Side-chain replacements in a minibinder against a streptococcal DNA helicase

The target is a DNA helicase from Streptococcus.

Target sequence: MAERSFIQEAAQLLGSLMEDFQKKAIQSRDEIRFYECLAEVLRSLEKTKALDNRLLIALESFHKSVSFLIGLSSLKMDQPTYQKWRAYDAFHMEKVQPQLEIYGPIFPL

Starting binder sequence: SNLTPKEQKRYERYKSALGYAAYRFPVIKEEDPEIVQKLKPEVDIAQKGLKEVREGKAKSPKAKMEQVRKLLKIYQKILKELRKEQKRKKQ

Predicted complex (target, then binder):
């Protein structure tokens, strides 16, 4: 599997997510935090030339932060934005999570 | 707060892990409701506990941390059992 295809797919999914998220005013603390996390991981994707542990850690950190904002905090997304997040989530579980070596057991579900 | 810096870092890790588990559970429920139905008693306890954590009724920082830690263990058990069932279906 080509590393550029992985990086291109991640950048496409997260770029599309950012585009939809920014269609509405960012107002809440959770929305600001989401924007910051997403912007940070997009910068990591722009800087990288290769799939490596630094990029994988950045993707995992982003995924954990957003999962917290949705699951335990109060982040709400409109349906189009949520569908883009779910598309990235599916990619993360299928392509990112199996490659993580730094964290403990992670469910592939 | 009454938490030491080390305890505060551990508490933040518990909250992050709980947030992930709480987000993932509805996704799994929609994808495979039969597996979730097999674990219904545990699921009901976890959902009640999640509501209580979100309501924030614990009276002290240590009580909040313990509440989150206990709930995380329940969610981790549920997710572990779902993983087992997924492996069995693929075998």
């Amino acid at each position: 599997m080509a590393e550029r295809s992985f990086i291109q797919e991640a950048a496409q999914l997260l770029g599309s997510l950012m585009e939809d998220f920014q269609k509405k005013a960012i107002q809440s603390r959770d929305e600001i935090r989401f924007y910051e996390c997403l912007a940070e991981v997009l910068r990591s994707l722009e800087k990288t030339k290769a799939l490596d542990n630094r990029l994988l850690i950045a993707l995992e950190s982003f995924h954990k932060s957003v999962s917290f904002l949705i699951g335990l905090s109060s982040l709400k997304m409109d349906q189009p934005t949520y569908q883009k997040w779910r598309a990235y989530d599916a990619f993360h579980m299928e392509k990112v999570q199996p490659q993580l070596e730094i964290y403990g057991p992670i469910f592939p579900l | 707060s009454n938490l030491t810096p080390k305890e505060q870092k551990r508490y933040e890790r518990y909250k992050s892990a709980l947030g992930y588990a709480a987000y993932r559970f509805p996704v799994i429920k929609e994808e495979d409701p039969e597996i979730v139905q097999k674990l219904k008693p545990e699921v009901d306890i976890a959902q009640k506990g999640l509501k209580e954590v979100r309501e924030g009724k614990a009276k002290s920082p240590k009580a909040k941390m313990e509440q989150v830690r206990k709930l995380l263990k329940i969610y981790q058990k549920i997710l572990k059992e779902l993983r087992k069932e997924q492996k069995r279906k693929k075998q």

Every structure and binding outcome here is predicted by computation, not measured.

1. What happens when the starting binder, the first parent, changes lysine 15 to leucine? This lysine, on helix 1, rests against the target's Leu72. Prediction: computed binding holds about level, and the parent is kept. Leu15 lies against the same target residue, which suggests that the contact uses the hydrocarbon part of the lysine and has little need of its charge.

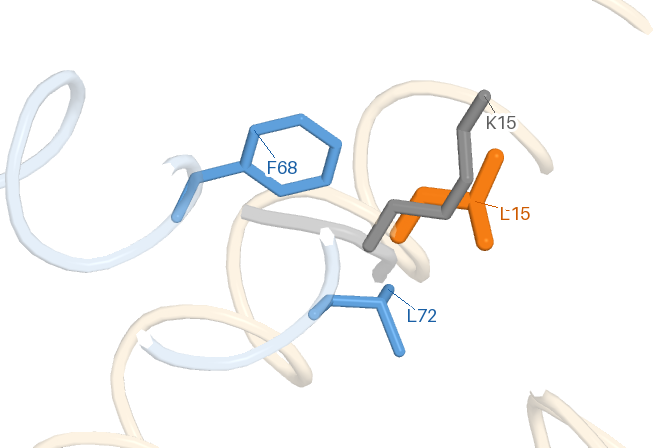
Lysine 15 to leucine near target Phe68 and Leu72, with the old side chain in gray, the new one in orange and target residues in blue. Dashes in these pictures mark polar contacts in a single prediction; the text follows the consensus of the predictions, so the two can differ.

2. How does the binder respond to changing glycine 19 to methionine? Gly19, on helix 1, just brushes the target's Ser67, Phe68, Gly71 and Leu72. Prediction: computed binding goes down sharply, and the mutant is dropped. It cannot be placed reliably on the target. Glycine has no side chain, so it probably lets the helix approach this surface more closely than methionine allows.

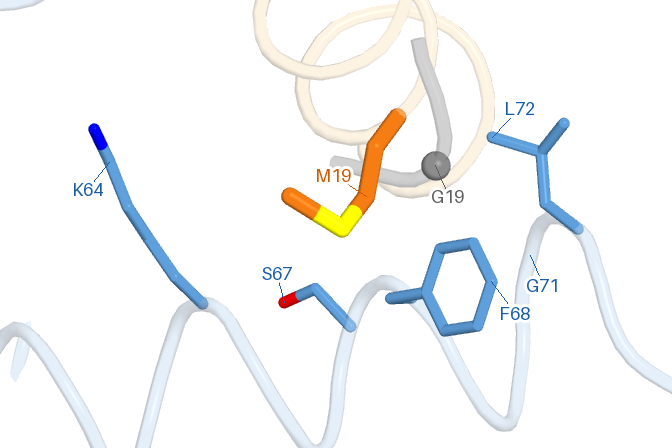
Glycine 19 to methionine, with target Lys64, Ser67, Phe68, Gly71 and Leu72.

3. What follows from changing alanine 22 to tyrosine and tyrosine 23 to leucine, both on helix 1? Ala22 sits against the target's Gly71. Tyr23 contacts the target's Ser67, Ile70, Trp85 and Asp89, hydrogen bonding to Trp85 and Asp89. Prediction: computed binding goes far down, and the parent stays. No dependable complex emerges. A ring at position 22 may be too bulky, and leucine cannot supply Tyr23's hydrogen bonds, but the effects are not separated here.

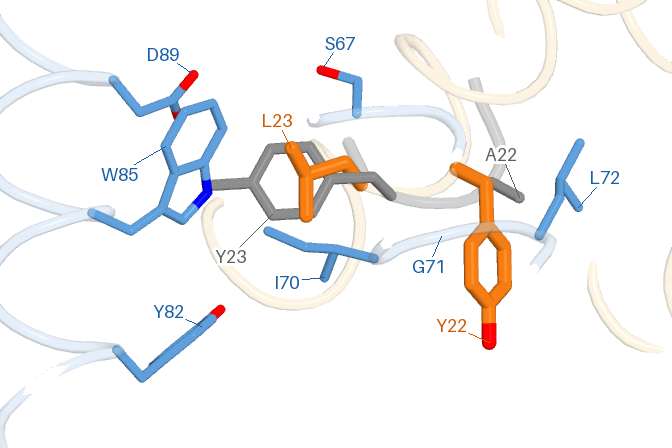
Alanine 22 to tyrosine and tyrosine 23 to leucine, with target residues including Ile70, Gly71, Trp85 and Asp89.

4. What is the effect of glycine 19 to tyrosine together with leucine 82 to methionine? Gly19 grazes the target around Phe68 and Gly71, while the binder's Leu82, on helix 3, has no lasting contact with it. Prediction: computed binding goes down steeply, and neither replacement is kept. The binder's placement is uncertain. Since methionine alone at position 19 does similar harm, crowding there is the likeliest cause, though position 82 may contribute.

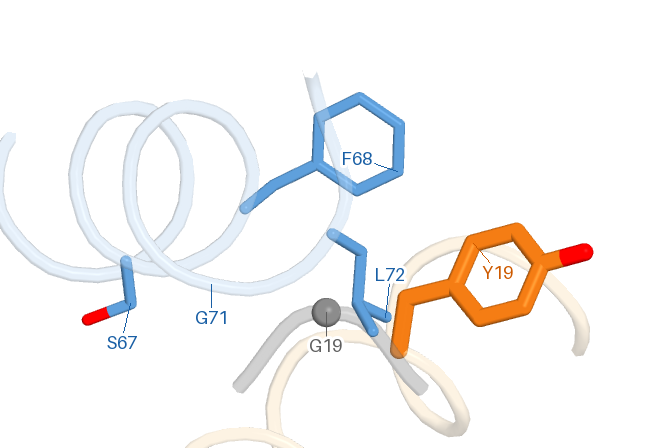
Glycine 19 to tyrosine, beside target Ser67, Phe68, Gly71 and Leu72.

5. How does a mutant with serine 16 to leucine and glutamate 85 to leucine fare? Ser16, on helix 1, lightly touches the target's Lys64 and Phe68. The binder's Glu85, on helix 3, makes no regular contact. Prediction: computed binding goes up, and this mutant becomes the parent, carrying both replacements forward. Leu16 settles against the target's Phe68, while Leu85 remains outside the interface. Covering an aromatic ring with a nonpolar side chain plausibly explains the gain, although neither replacement is tested alone.

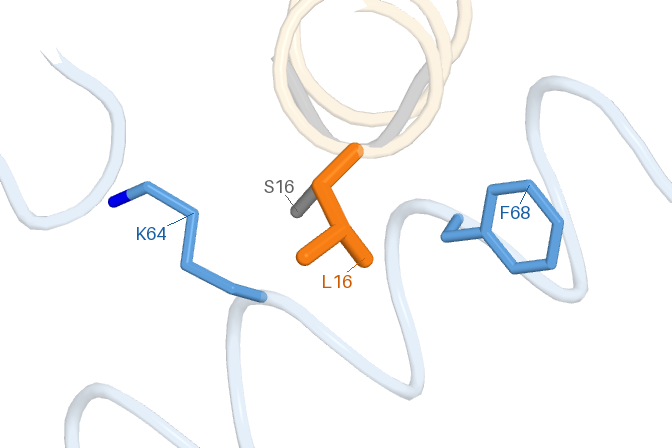
Serine 16 to leucine, with target Lys64 and Phe68.

6. What comes of arginine 13 to leucine plus arginine 54 to leucine? Arg13, on helix 1, skims the target's Pro108. Arg54, on helix 2, hydrogen bonds to the backbone of the target's Gly71. Prediction: computed binding goes down, so the parent is retained. Leu13 still skims Pro108, and Leu54 has only a faint contact with the target's Leu72. The lost hydrogen bond is a reasonable explanation, but removing Arg13 could also matter.

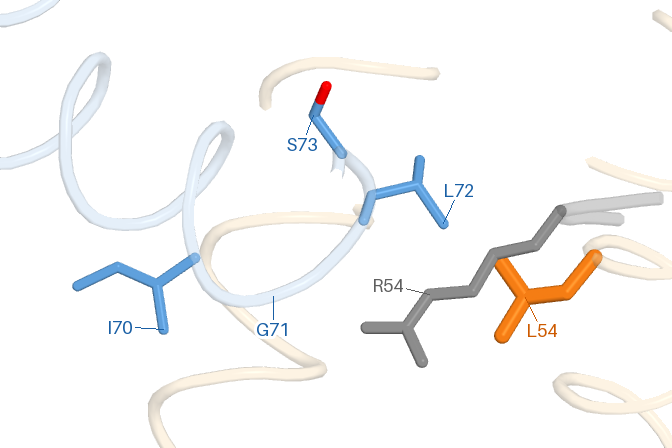
Arginine 54 to leucine, beside target Ile70, Gly71, Leu72 and Ser73.

7. What about proline 41 to lysine with arginine 54 to lysine? Both lie on helix 2, where Pro41 has no persistent target contact and Arg54 bonds to the backbone of the target's Gly71. Prediction: computed binding is about unchanged, and the parent stays. Lys41 finds no partner, while Lys54 leans on the target's Leu72. That packing may compensate for the missing hydrogen bond, suggesting that either long, positive side chain can serve here.

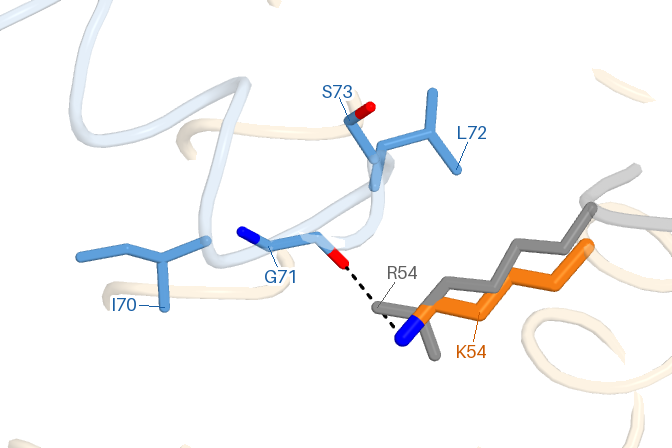
Arginine 54 to lysine, beside target Ile70, Gly71, Leu72 and Ser73.

8. Where do tyrosine 14 to leucine and glutamine 76 to phenylalanine take the design? Tyr14, on helix 1, lies against the target's loop residue Leu109, which Gln76, on helix 3, only brushes. Prediction: computed binding stays much the same, and the mutant is not adopted. Leu14 loses its hold on the target, while Phe76 meets the target's Phe107. One nonpolar contact may offset the other, or both may count for little.

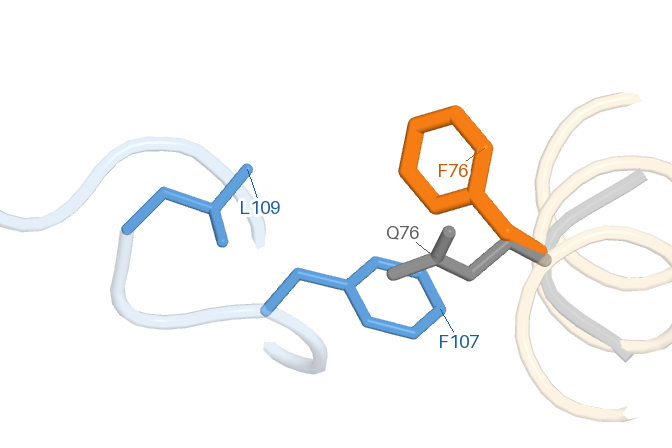
Glutamine 76 to phenylalanine, with target Phe107 and Leu109.

9. What results from glycine 19 to isoleucine combined with valine 27 to tyrosine? On helix 1, Gly19 lightly meets the target's Ser67, Phe68, Gly71 and Leu72, and Val27 rests on its Arg86. Prediction: computed binding goes down a long way, and both replacements are discarded. The mutant has no trustworthy bound arrangement. Isoleucine fits the idea that position 19 lacks room for bulk, which leaves the effect of Tyr27 unknown.

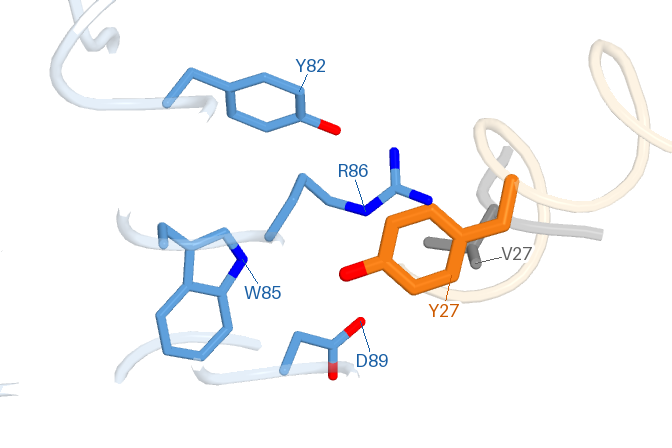
Valine 27 to tyrosine, overlaid on the parent's pose, with target Tyr82, Trp85, Arg86 and Asp89.

10. How do arginine 13 to methionine and tyrosine 23 to phenylalanine play out? Arg13 grazes the target's Pro108, and Tyr23 both packs against the target and hydrogen bonds to its Trp85 and Asp89. Prediction: the parent stays, because computed binding goes down. Met13 touches the target's Pro108 and Leu109 faintly. Phe23 keeps the packing against Ser67, Ile70 and Trp85, but loses the hydrogen bonds and the contact with Asp89. This points to the tyrosine hydroxyl, though Arg13 is also replaced, as it is in mutant 6.

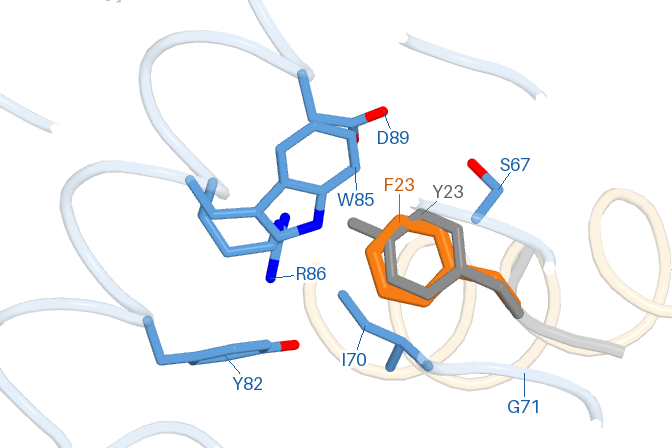
Tyrosine 23 to phenylalanine, with target residues including Ser67, Ile70, Trp85 and Asp89.

11. What does arginine 88 to glutamate do? The binder's Arg88 sits on helix 3, with no sustained target contact. Prediction: computed binding hardly moves, and the parent is kept. Glu88 does not engage the target either, so the reversed charge is probably too distant to matter.

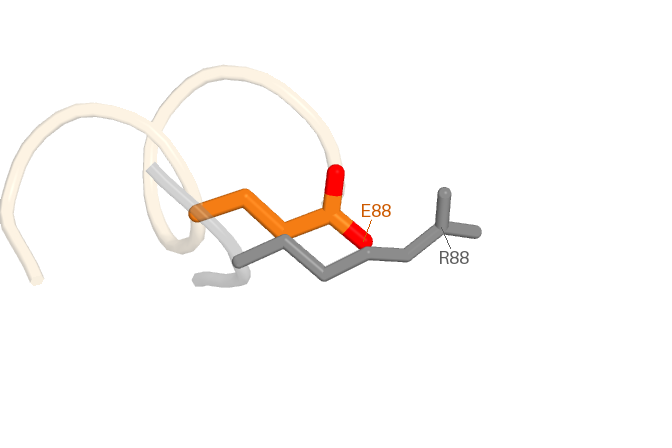
Arginine 88 to glutamate, with no target residue near enough to draw.

12. What if lysine 15 to leucine is paired with arginine 54 to lysine? In the parent, Lys15 contacts the target's Leu72 and Arg54 hydrogen bonds to the backbone of its Gly71. Prediction: there is little change in computed binding, and neither replacement is carried forward. Both new side chains lie against the target's Leu72. As in mutants 1 and 7, this nonpolar patch seems to accept leucine or the hydrocarbon stem of lysine.

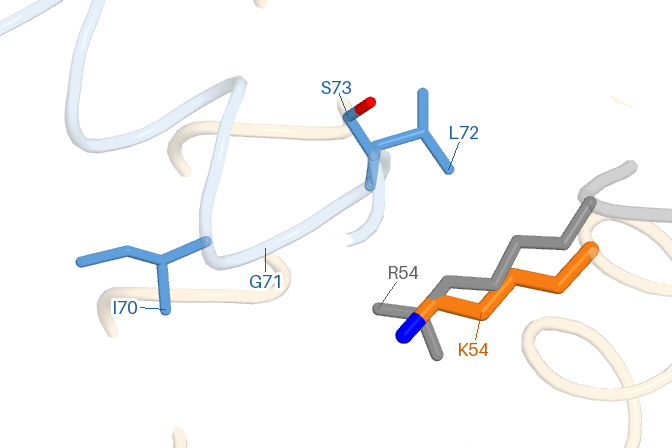
Arginine 54 to lysine in this mutant, with target Ile70, Gly71, Leu72 and Ser73.

13. How does alanine 22 to valine affect the design? The binder's Ala22 places its methyl group against the target's Gly71. Prediction: computed binding goes down, and alanine is retained. Val22 still contacts Gly71, and the binder's Arg24 gains a hydrogen bond to the target's His63, so the contacts alone do not explain the decline. Branched valine may fit this close approach poorly, and it also favors helices less than alanine. A size limit would agree with mutant 3.

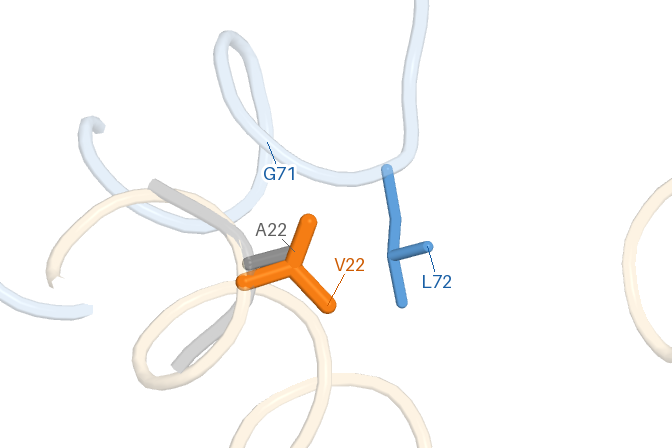
Alanine 22 to valine, beside target Gly71 and Leu72.

14. What is the outcome of isoleucine 74 to lysine? The binder's Ile74, on helix 3, makes no consistent contact with the target. Prediction: computed binding goes down heavily, and the mutant is set aside. No reliable complex is found, and no lost target contact accounts for it. Ile74 may help hold the binder's helices together, in which case a charge there could disturb the fold that presents helix 1.

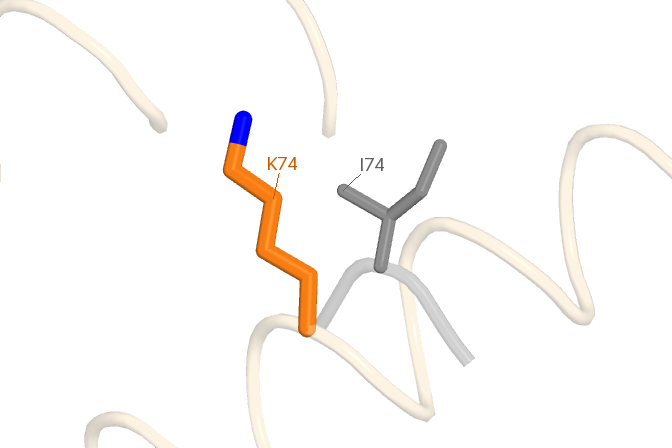
Isoleucine 74 to lysine, overlaid on the parent's pose, with no target residue in drawing range.

15. What happens with arginine 24 to methionine and glutamate 30 to isoleucine, both on helix 1? Arg24 forms a salt bridge with the target's Asp89 and rests on its Met93, while Glu30 forms a salt bridge with its Arg86. Prediction: computed binding goes down markedly, leaving the parent in place. The mutant's position on the target is unresolved. Neither nonpolar side chain can pair with a charge, so the salt bridges probably matter, though their separate worth is unknown.

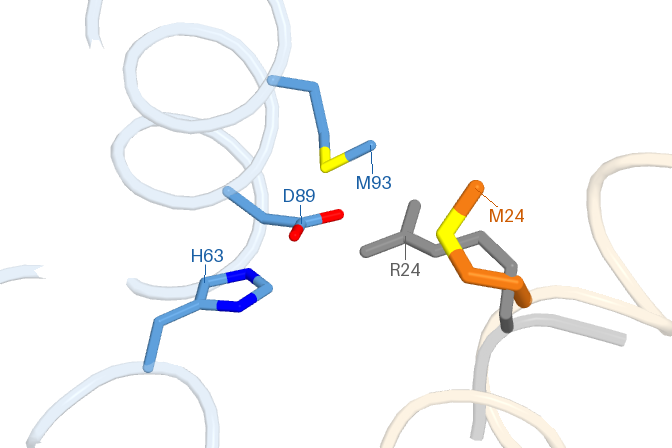
Arginine 24 to methionine, with target His63, Asp89 and Met93.

16. How does the binder take glutamate 31 to alanine with leucine 72 to valine? Glu31, on helix 1, only just reaches the target's Arg86, and the binder's own Leu72, on helix 3, grazes the target's Leu109. Prediction: computed binding remains roughly where it is, and the parent continues. Neither shorter side chain keeps up a target contact, suggesting that these glancing contacts contribute little in this parent.

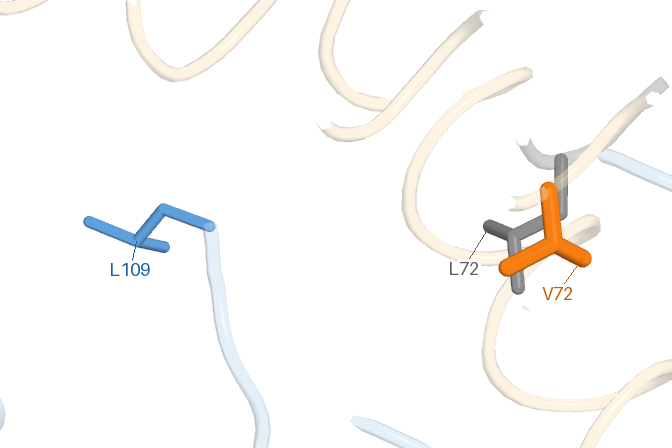
Binder leucine 72 to valine, near target Leu109.

17. What do leucine 18 to glutamate and valine 27 to alanine do together? On helix 1, Leu18 lies against the target's Leu72 and Val27 against its Arg86. Prediction: computed binding goes far down, and the mutant is dropped. Its bound position cannot be assigned with confidence. A charge beside the target's nonpolar Leu72 is probably costly, and alanine offers Arg86 less surface than valine. Either or both could be responsible.

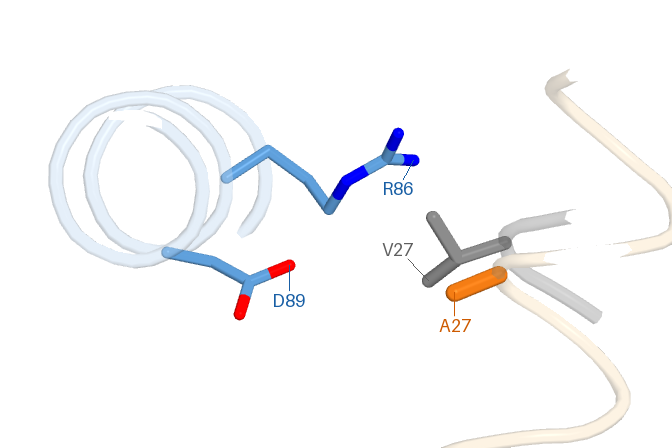
Valine 27 to alanine, overlaid on the parent's pose, with target Arg86 and Asp89.

18. What follows from proline 26 to methionine? Pro26 sits on binder helix 1 without a stable target contact. Prediction: computed binding goes up sharply, and this mutant becomes the parent. Met26 nestles against the target's Ile70 and Tyr82. The binder's Glu30 also gains packing against Tyr82, while its Tyr20 loses packing against the target's His63 and Ser67. The flexible, nonpolar methionine probably fills an unused patch, and removing proline may also steady the helix.

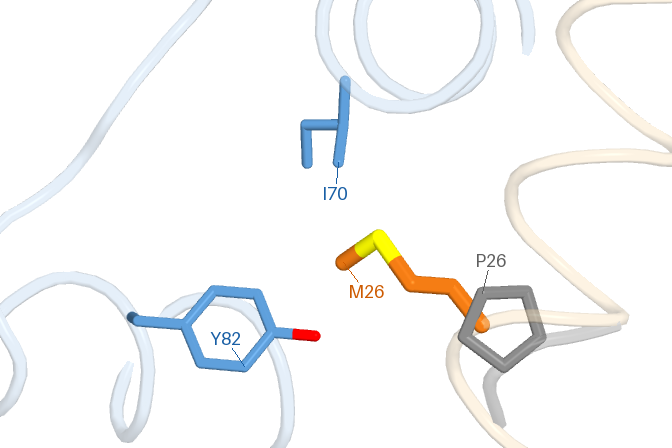
Proline 26 to methionine, with target Ile70 and Tyr82.

19. How does tyrosine 23 to aspartate fare? The binder's Tyr23 lies among the target's Ser67, Ile70, Trp85 and Asp89, with hydrogen bonds to Trp85 and Asp89. Prediction: computed binding goes down, and tyrosine is kept. Asp23 still touches Ser67 and forms a salt bridge with the target's Arg86, but sits near the similarly charged Asp89. The binder's Arg24 leaves the target's Met93 and nears the positive Arg86, and its Glu31 loses a salt bridge to that arginine. The binder's Val53 gains contact with the target's Leu72. Losing the ring and its hydrogen bonds, along with the repulsions, appears to outweigh the gains.

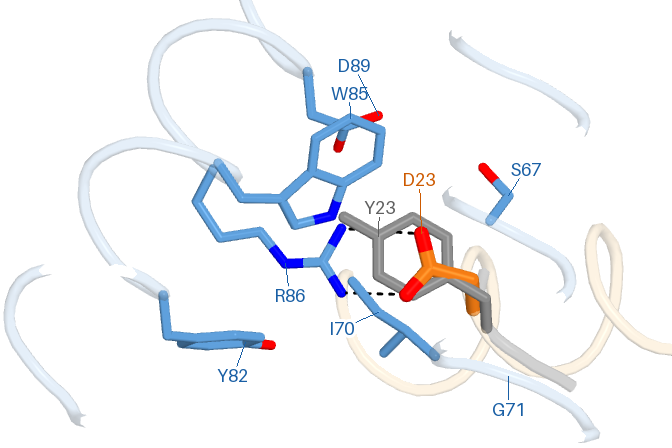
Tyrosine 23 to aspartate, with target residues including Ser67, Trp85, Arg86 and Asp89.

The best design overall is mutant 18, with computed binding far above that of the starting binder. It carries serine 16 to leucine, proline 26 to methionine and glutamate 85 to leucine, and its interface is predicted with confidence.

Final binder sequence: SNLTPKEQKRYERYKLALGYAAYRFMVIKEEDPEIVQKLKPEVDIAQKGLKEVREGKAKSPKAKMEQVRKLLKIYQKILKELRKLQKRKKQ

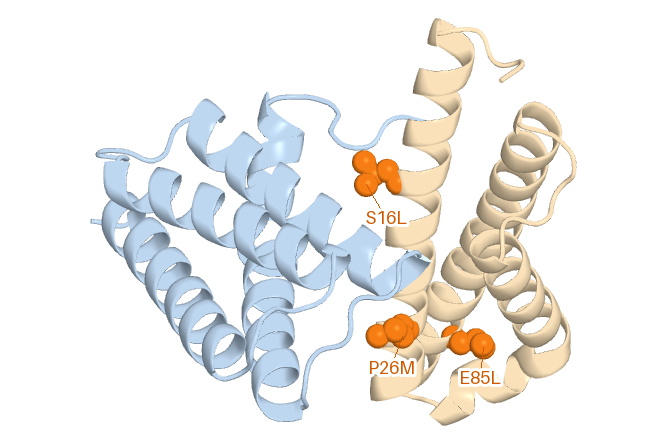
The final complex, with the target in pale blue, the binder in pale orange and side chains that differ from the start as orange spheres.

The predictions favor a binder whose helix 1 lies close to the target, with glycine at position 19 and alanine at 22 facing the region around the target's Gly71. Around these they favor nonpolar packing: Leu16 on the target's Lys64 and Phe68, Leu18 on its Leu72, and Met26 on its Ile70 and Tyr82. Met26 is the only gain traced to a single replacement.

The target's polar groups appear to need matching partners. Tyrosine is favored at binder position 23, offering a ring for packing and hydrogen bonds to the target's Trp85 and Asp89. The binder's positive Arg24 pairs with the target's Asp89, and its negative Glu30 with the target's Arg86, against which binder Val27 also rests. On helix 2, position 54 accepts arginine or lysine. Binder positions 14, 15, 31, 41, 72, 76 and 88 tolerate the replacements tried.

The predictions argue against bulk at binder positions 19 and 22, aspartate at 23, and lysine in place of Ile74, even though that residue lies outside the interface. Less certainly, because the replacements come in pairs, they also disfavor a charge at 18, a smaller side chain at 27, and nonpolar side chains in place of the charged ones at 13, 24, 30 and 54.